# Shaping a nanobody against a DUF317 domain

A tryptophan on a β-strand marks this site on the DUF317 domain-containing protein from Streptomyces mirabilis. Around it lie hydrophobic strand residues, a short helix and several loops.

Target sequence: MNGEALRLREWQLGPGQPTLVLEQFSAEEFNLIVDDRADVHFSSKDGRFYLGWFPLGRPGTDGQGWKIADTGTATVRGYHLSFDTETPADIVAAAVARVLETSPRL

Starting nanobody sequence: QVQLVESGGGLVQAGGSLRLSCAASGFTYKIVIAAWYRQAPGKEREWVAAIVVFRNETKYADSVKGRFTISRDNAKNTVYLQMNSLKPEDTAVYYCYVDSDRPYWGQGTQVTVSA

The two are predicted to dock like this:
């Protein structure tokens, strides 16, 4: 090393427990669809937020296991996040929790 | 070690009934989704029914709605498919599918419906 020692850590691996993500979406606010691939889709009833879980990888992608989408308005662009099938669920859960915490209530 | 063991397949005449069982063991993570798939000779594997365990919600393919019922016995960690009003078109190998941390498949059980 060029004068610096590496700081070692134990990096988290493995997909873990998906319920950490999926249990954040109440039936009062979110519609749940399970499609014919057994992929799970949550949509907010106001049409603004989407979470997909693709245990086998989303068709047409290179192993996308999770997708988050926040729909834009006429004046502000929305965004997408994605994670592969091996992404630890508690990382995905942290992202979802942050989106929900900061999203305006109507 | 994760295991899925299907049982309850067999030969039945059209209009008859069968009940498939899938005993799940060896899971360290909660089961999220349990489902049944089937594959007829020369066809792609197709989804039949699913249960979202943490919501206790069921979904069915249109071809089986009203005839098949998926259910779960939490105490036995077993998933069932009750198949009524069977048709020759239901002839297939039926596979148990369980998703927890990742997908797991059973080895399949043959269902044959004679005319």

Every structure and binding outcome here comes from computational prediction rather than measurement. Each mutant changes the binder and is compared with the baseline, the best design so far. Numbering is sequential along each chain.

## The CDR loops around Trp53 and Phe25

V32G and E57Q alter CDR1's Val32, which rests on target Trp53, and CDR2's Glu57, which grazes target Leu32. The prediction flags a large affinity loss, with no reliable pose. Glycine may leave a gap beside the indole ring, though the changes cannot be separated.

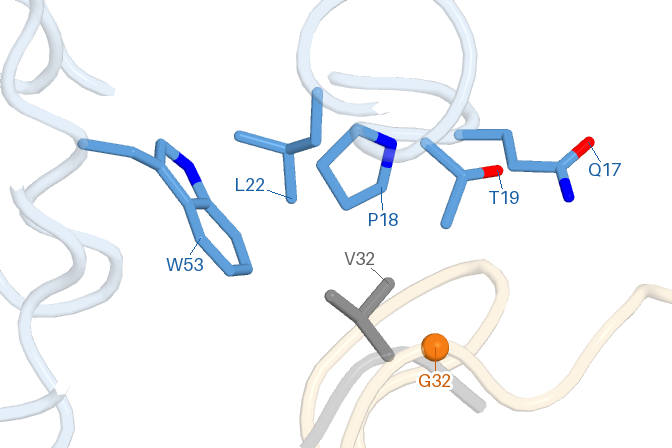
V32G near target Pro18, Leu22 and Trp53, with the old side chain gray, the new orange and target residues blue. Here and below, any dashes link polar atoms that lie close in one sampled model; the discussion ignores those that don't recur across predictions.

R55M comes with D99L. CDR2's Arg55 hydrogen-bonds to the target's Phe25 backbone and lies against Ala27 and Leu32, while CDR3's Asp99 meets target Trp53 and Pro55. Predicted binding is about level with the baseline, which stays. Met55 contacts target Ser26, Ala27 and Phe42, and Leu99 keeps the old partners, so nonpolar packing may offset the missing hydrogen bond.

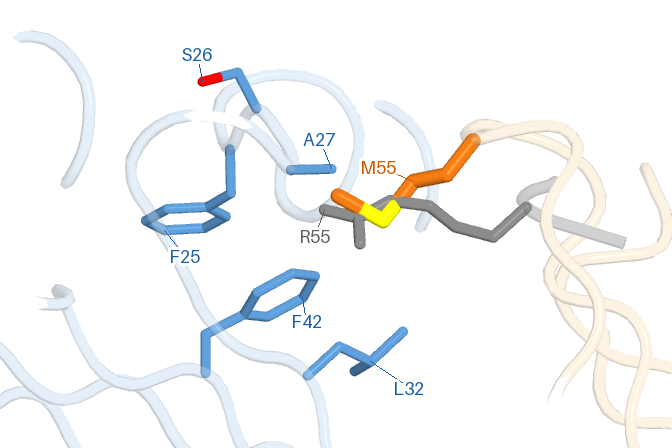
R55M among target Phe25, Ser26, Ala27 and Phe42.

R55Q shortens that same arginine, while K59R replaces a CDR2 lysine brushing target Leu32 and Val34. The mutant is classed as strongly affinity-reducing in the model and cannot be placed confidently. Glutamine may offer neither arginine's reach nor methionine's packing, but K59R could also contribute.

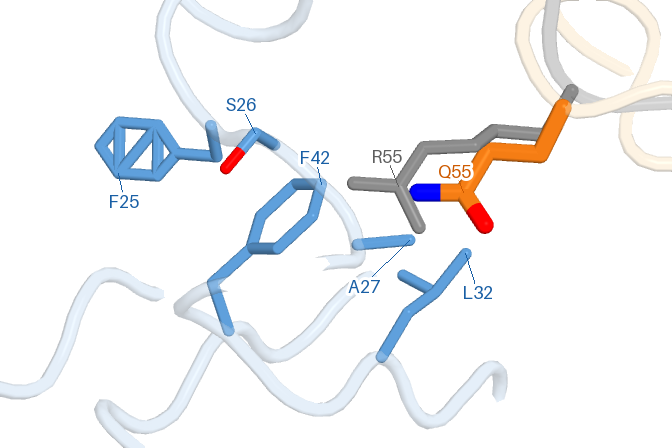
R55Q beside target Phe25, Ala27 and Leu32.

R102L changes a CDR3 arginine in light contact with target Pro15 and Glu86. The predicted advantage goes to the baseline, and the mutant's pose is uncertain. Lost attraction to the acidic Glu86 is a plausible cause.

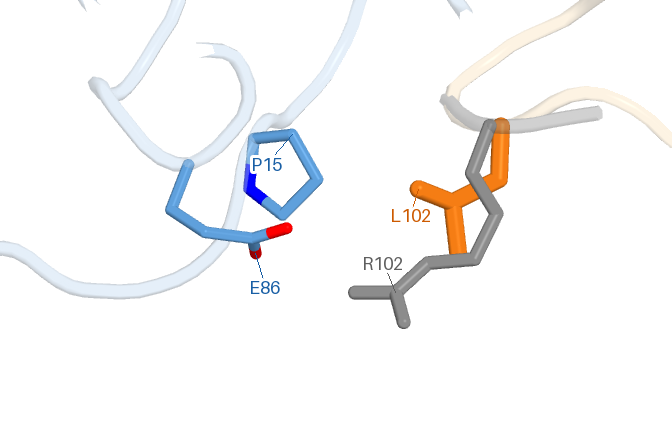
R102L near target Pro15 and Glu86.

R55P puts proline in place of the arginine bonded to target Phe25. Once it is in the sequence, affinity is expected to be far lower. No dependable pose emerges. Proline cannot donate that hydrogen bond and may also distort CDR2.

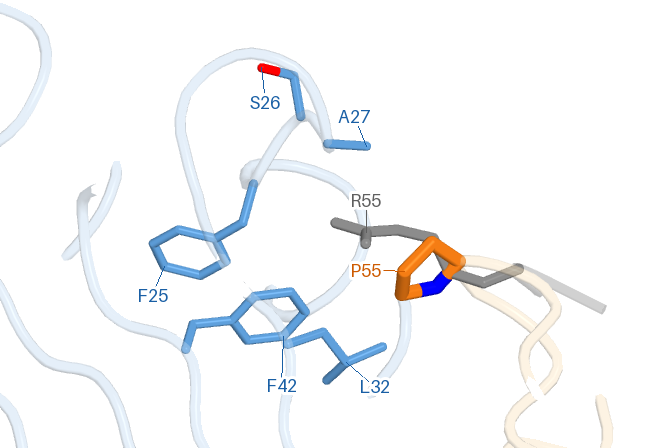
R55P laid onto the baseline's pose, beside target Phe25, Ala27 and Leu32.

## CDR3 and the surface around Ala38 and Pro55

Y97D replaces the CDR3 tyrosine resting on target Ala38. From what the model says, it likely diminishes binding greatly, leaving no trustworthy pose. Burying a carboxylate beside a methyl group would probably be costly.

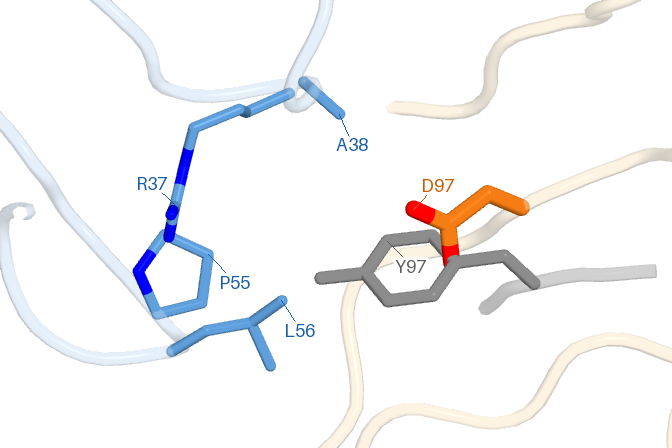
Y97D near target Arg37, Ala38 and Leu56.

R55D, S100T and P103D arrive together. Besides Arg55's bond to target Phe25, they involve Ser100, which skims target Pro18 and Trp53, and Pro103, which sits against target Pro55 and Leu56. A large predicted loss is flagged, with the pose unresolved. Either new carboxylate may suit its largely nonpolar surroundings poorly.

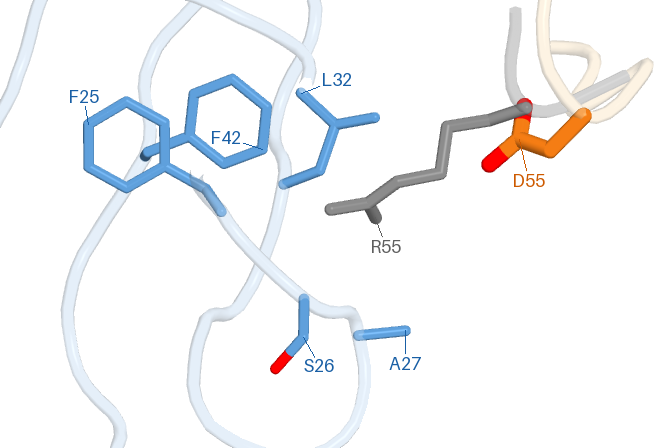
R55D laid onto the baseline's pose, near target Phe25, Leu32 and Phe42.

Y97V swaps the ring on target Ala38 for a small nonpolar branch. The result is a large computed gain, and this mutant becomes the baseline. Val97 only grazes Ala38, but the binder's framework gains hydrogen bonds, from Tyr37 to the target's Asp35 backbone and from the Trp47 backbone to target Asp36. Packing on Asp36 passes from Trp47 to Tyr37, and binder Asp99 leaves target Pro55. A smaller, uncharged residue may let the framework settle closer.

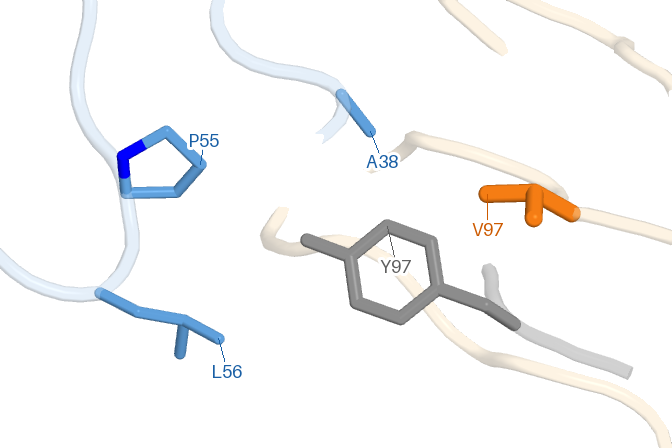
Y97V near target Ala38, Pro55 and Leu56.

D99R and S100D rearrange charge where Asp99 touches target Trp53 and Ser100 skims both Trp53 and Pro18. The predicted classification is strongly affinity-reducing. With no reliable pose, contacts cannot explain the result.

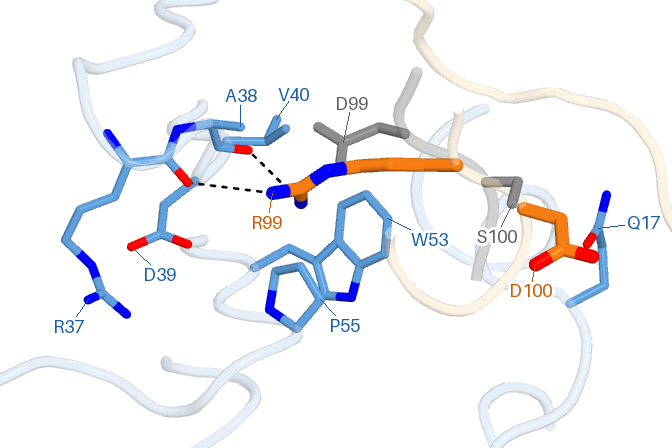
D99R and S100D near target Arg37, Asp39, Trp53 and Pro55.

K30M and D101W change CDR1's Lys30, which lies along target Gln17 and bonds to it through its own backbone, and CDR3's Asp101, which brushes target Pro18, Trp53 and Pro55. In predicted binding, the baseline has the advantage. Met30 keeps only the hydrogen bond, Trp101 reaches target Pro15, and binder Val32 loses target Leu22 and Trp53. The new contact apparently fails to repay the lost packing.

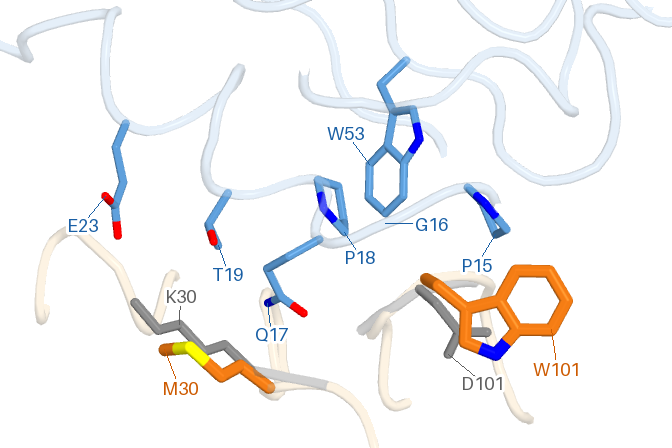
D101W and K30M near target Pro15, Gln17 and Trp53.

## CDR2, CDR3 and the target's strands

E57V replaces a CDR2 glutamate that now has no steady target contact. With this change in place, predicted affinity is far lower. Val57 finds no partner either, so local contacts do not explain it. Elsewhere, binder Tyr37 loses target Ala38 and binder Trp47 loses its bond to Asp36, which may outweigh new contacts with target Asp35 and Glu23.

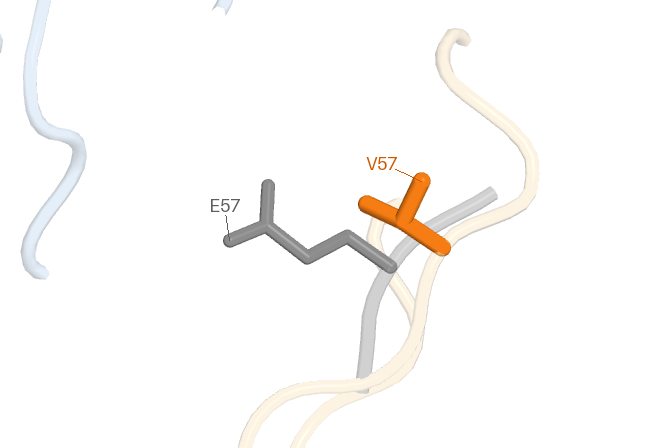
E57V, with no target residue close enough to be drawn.

D99G removes a side chain lying on target Trp53, and D101E lengthens one grazing target Pro18, Trp53 and Pro55. The model says the pair likely enhances binding, and both changes join the baseline. Gly99 has no steady contact, and Glu101 adds only a light touch on target Gly16. The contacts give no clear reason, though glycine might relax CDR3.

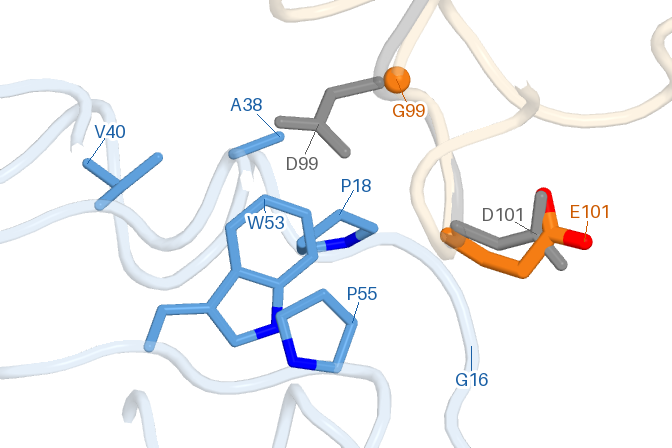
D101E and D99G near target Gly16, Pro18, Trp53 and Pro55.

E57V is now paired with V97Y, at positions that lightly touch target Ala27 and Ala38, respectively. The prediction flags little difference in affinity, so the baseline stays. The pose shifts: Val57 meets target Leu32, Tyr97 meets target Leu56, and binder Ile33 gains target Ala38 and Trp53. Binder Tyr37 gives up its Asp35 bond and Asp36 packing on the target, suggesting an even trade.

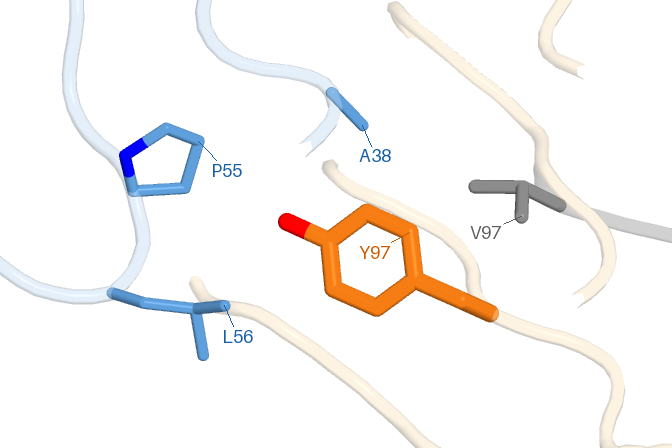
V97Y near target Ala38, Pro55 and Leu56.

I33V, E57V and V97Y combine those two changes with a trim of CDR1's Ile33, which rests on target Val34. Modelled binding shows a gain over the baseline, and all three are carried forward. The pose shifts, again at the cost of those Tyr37 contacts. Val33 nestles against target Ala38, Val40 and Trp53, Val57 against target Leu32 and Ile33, and Tyr97 against target Ala38 and Leu56.

Only I33V separates this mutant from the previous one, so removing one carbon probably lets the shifted surfaces fit better. The value of a residue at binder position 57 or 97 appears to depend on the pose.

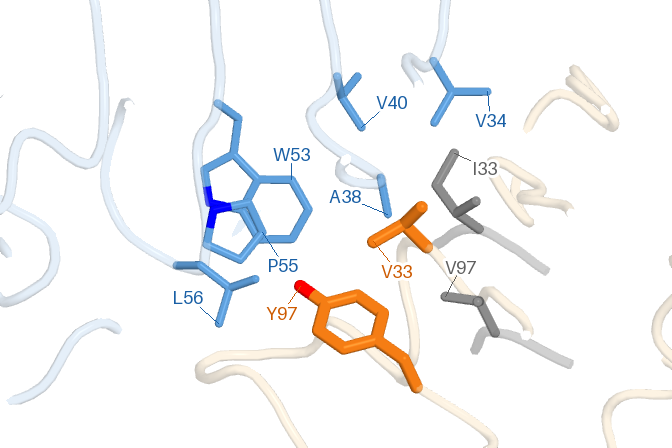
I33V and V97Y near target Ala38, Val40, Trp53 and Leu56.

## The helix and the surrounding loops

R102L and P103I alter Arg102, now against target Pro15 and salt-bridged to Glu86, and Pro103, against target Pro55 and Leu56. The model classes the mutant as strongly affinity-reducing. Ile103 keeps both partners, while Leu102 holds neither of its own. The lost salt bridge is the likeliest cause, consistent with R102L alone.

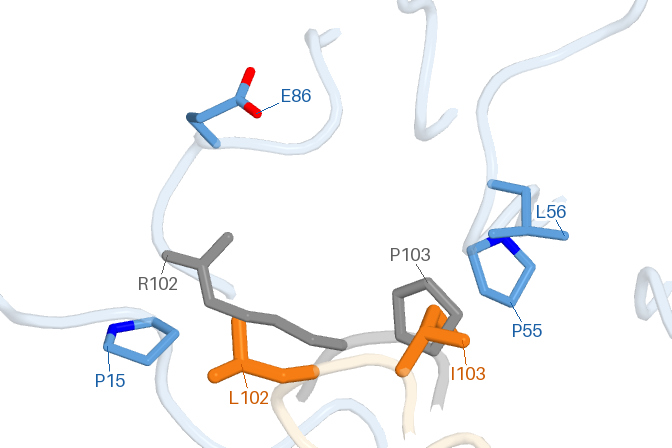
P103I and R102L near target Pro15, Pro55, Leu56 and Glu86.

K30P, G99V and E101D change residues that respectively bond to target Gln17, skim Trp53 and rest on Pro15. Against the baseline, predicted binding is roughly a tie, and nothing is kept. Val99 covers target Trp53 and Pro55, and Asp101 meets target Gly16. Pro30, lacking a backbone NH, loses the hydrogen bond, and binder Val32 and Val33 shed some packing. Gains and losses seem to cancel.

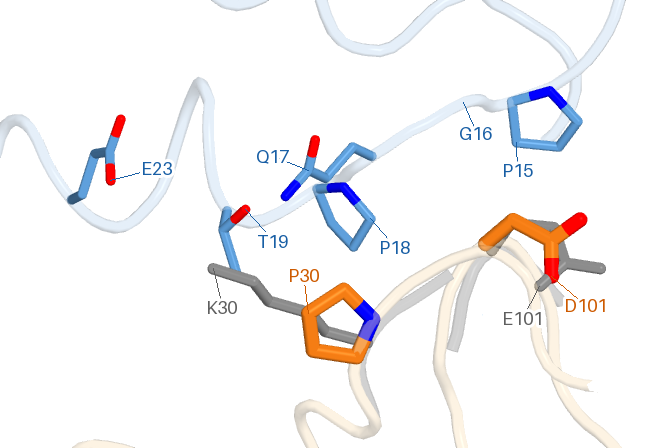
E101D and K30P near target Pro15, Gly16 and Gln17.

Y29S, F54L and Y97H replace three aromatics: CDR1's Tyr29 on target Gly16 and Gln17, CDR2's Phe54 on target Leu22, Glu23 and Phe42, and Tyr97 on target Ala38 and Leu56. With these in the sequence, expected affinity is far lower and the pose is uncertain. Reduced packing surface is a likely cause, but no single change can be blamed.

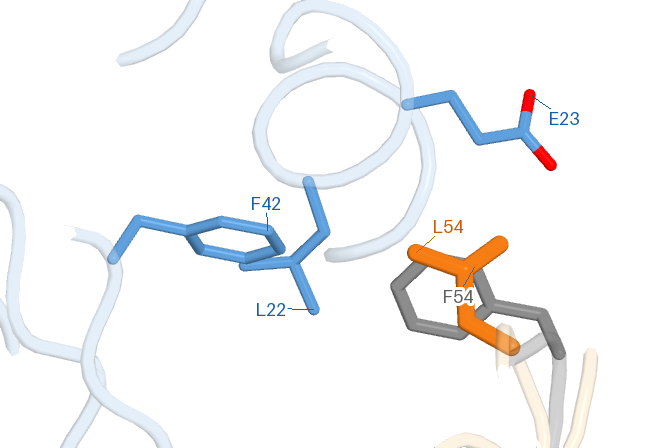
F54L beside target Leu22, Glu23 and Phe42.

V32M, V33K and R55F alter both CDR1 valines touching target Trp53, along with the arginine bonded to target Phe25. According to the model, they likely diminish binding greatly, and no convincing pose remains. Lysine may bury a charge beside target Val40, although either other change could crowd the interface.

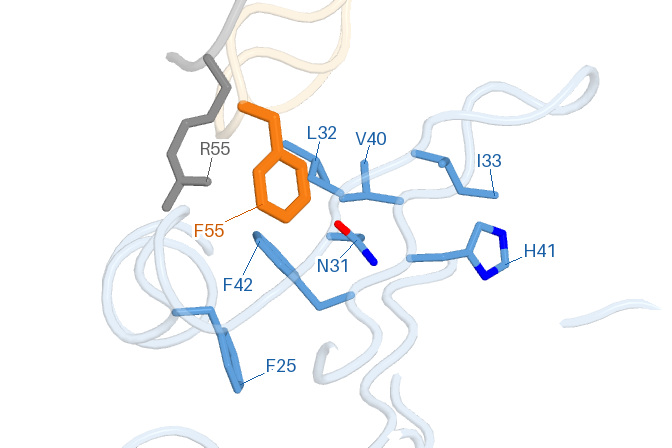
R55F laid onto the baseline's pose, near target Phe25, Leu32 and Phe42.

## The interface as a whole

The best design carries I33V, E57V, D99G and D101E, with Tyr97 restored, and is predicted to bind far better than the start, through a confidently modelled interface.

Final sequence: QVQLVESGGGLVQAGGSLRLSCAASGFTYKIVVAAWYRQAPGKEREWVAAIVVFRNVTKYADSVKGRFTISRDNAKNTVYLQMNSLKPEDTAVYYCYVGSERPYWGQGTQVTVSA

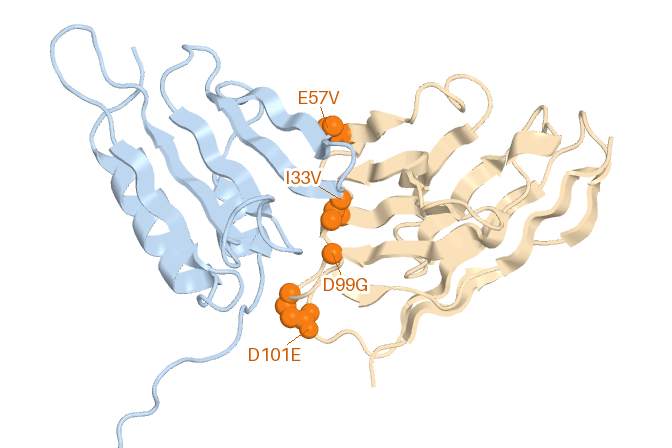
The final complex, with the target pale blue, the binder pale orange and side chains that differ from the start as orange spheres.

The predictions favor compact nonpolar side chains over the target's strands: binder Val32 and Val33 at Trp53, and binder Val52 and Val57 at Leu32. Binder Tyr29, Phe54 and Tyr97 supply aromatic packing, though Val57 and Tyr97 come out ahead only in company with Val33. Around this core, they favor binder Arg55 at the target's Phe25 backbone, with methionine a possible substitute, and binder Arg102 at target Glu86. In CDR3, Gly99 and Glu101 are favored as a pair.

They argue against proline at binder position 55, leucine at 102 and aspartate at 97. Less certainly, because those changes come in groups, they also discourage stripping the side chain from position 32 or putting charge at 33 or 103, where the target offers a nonpolar surface.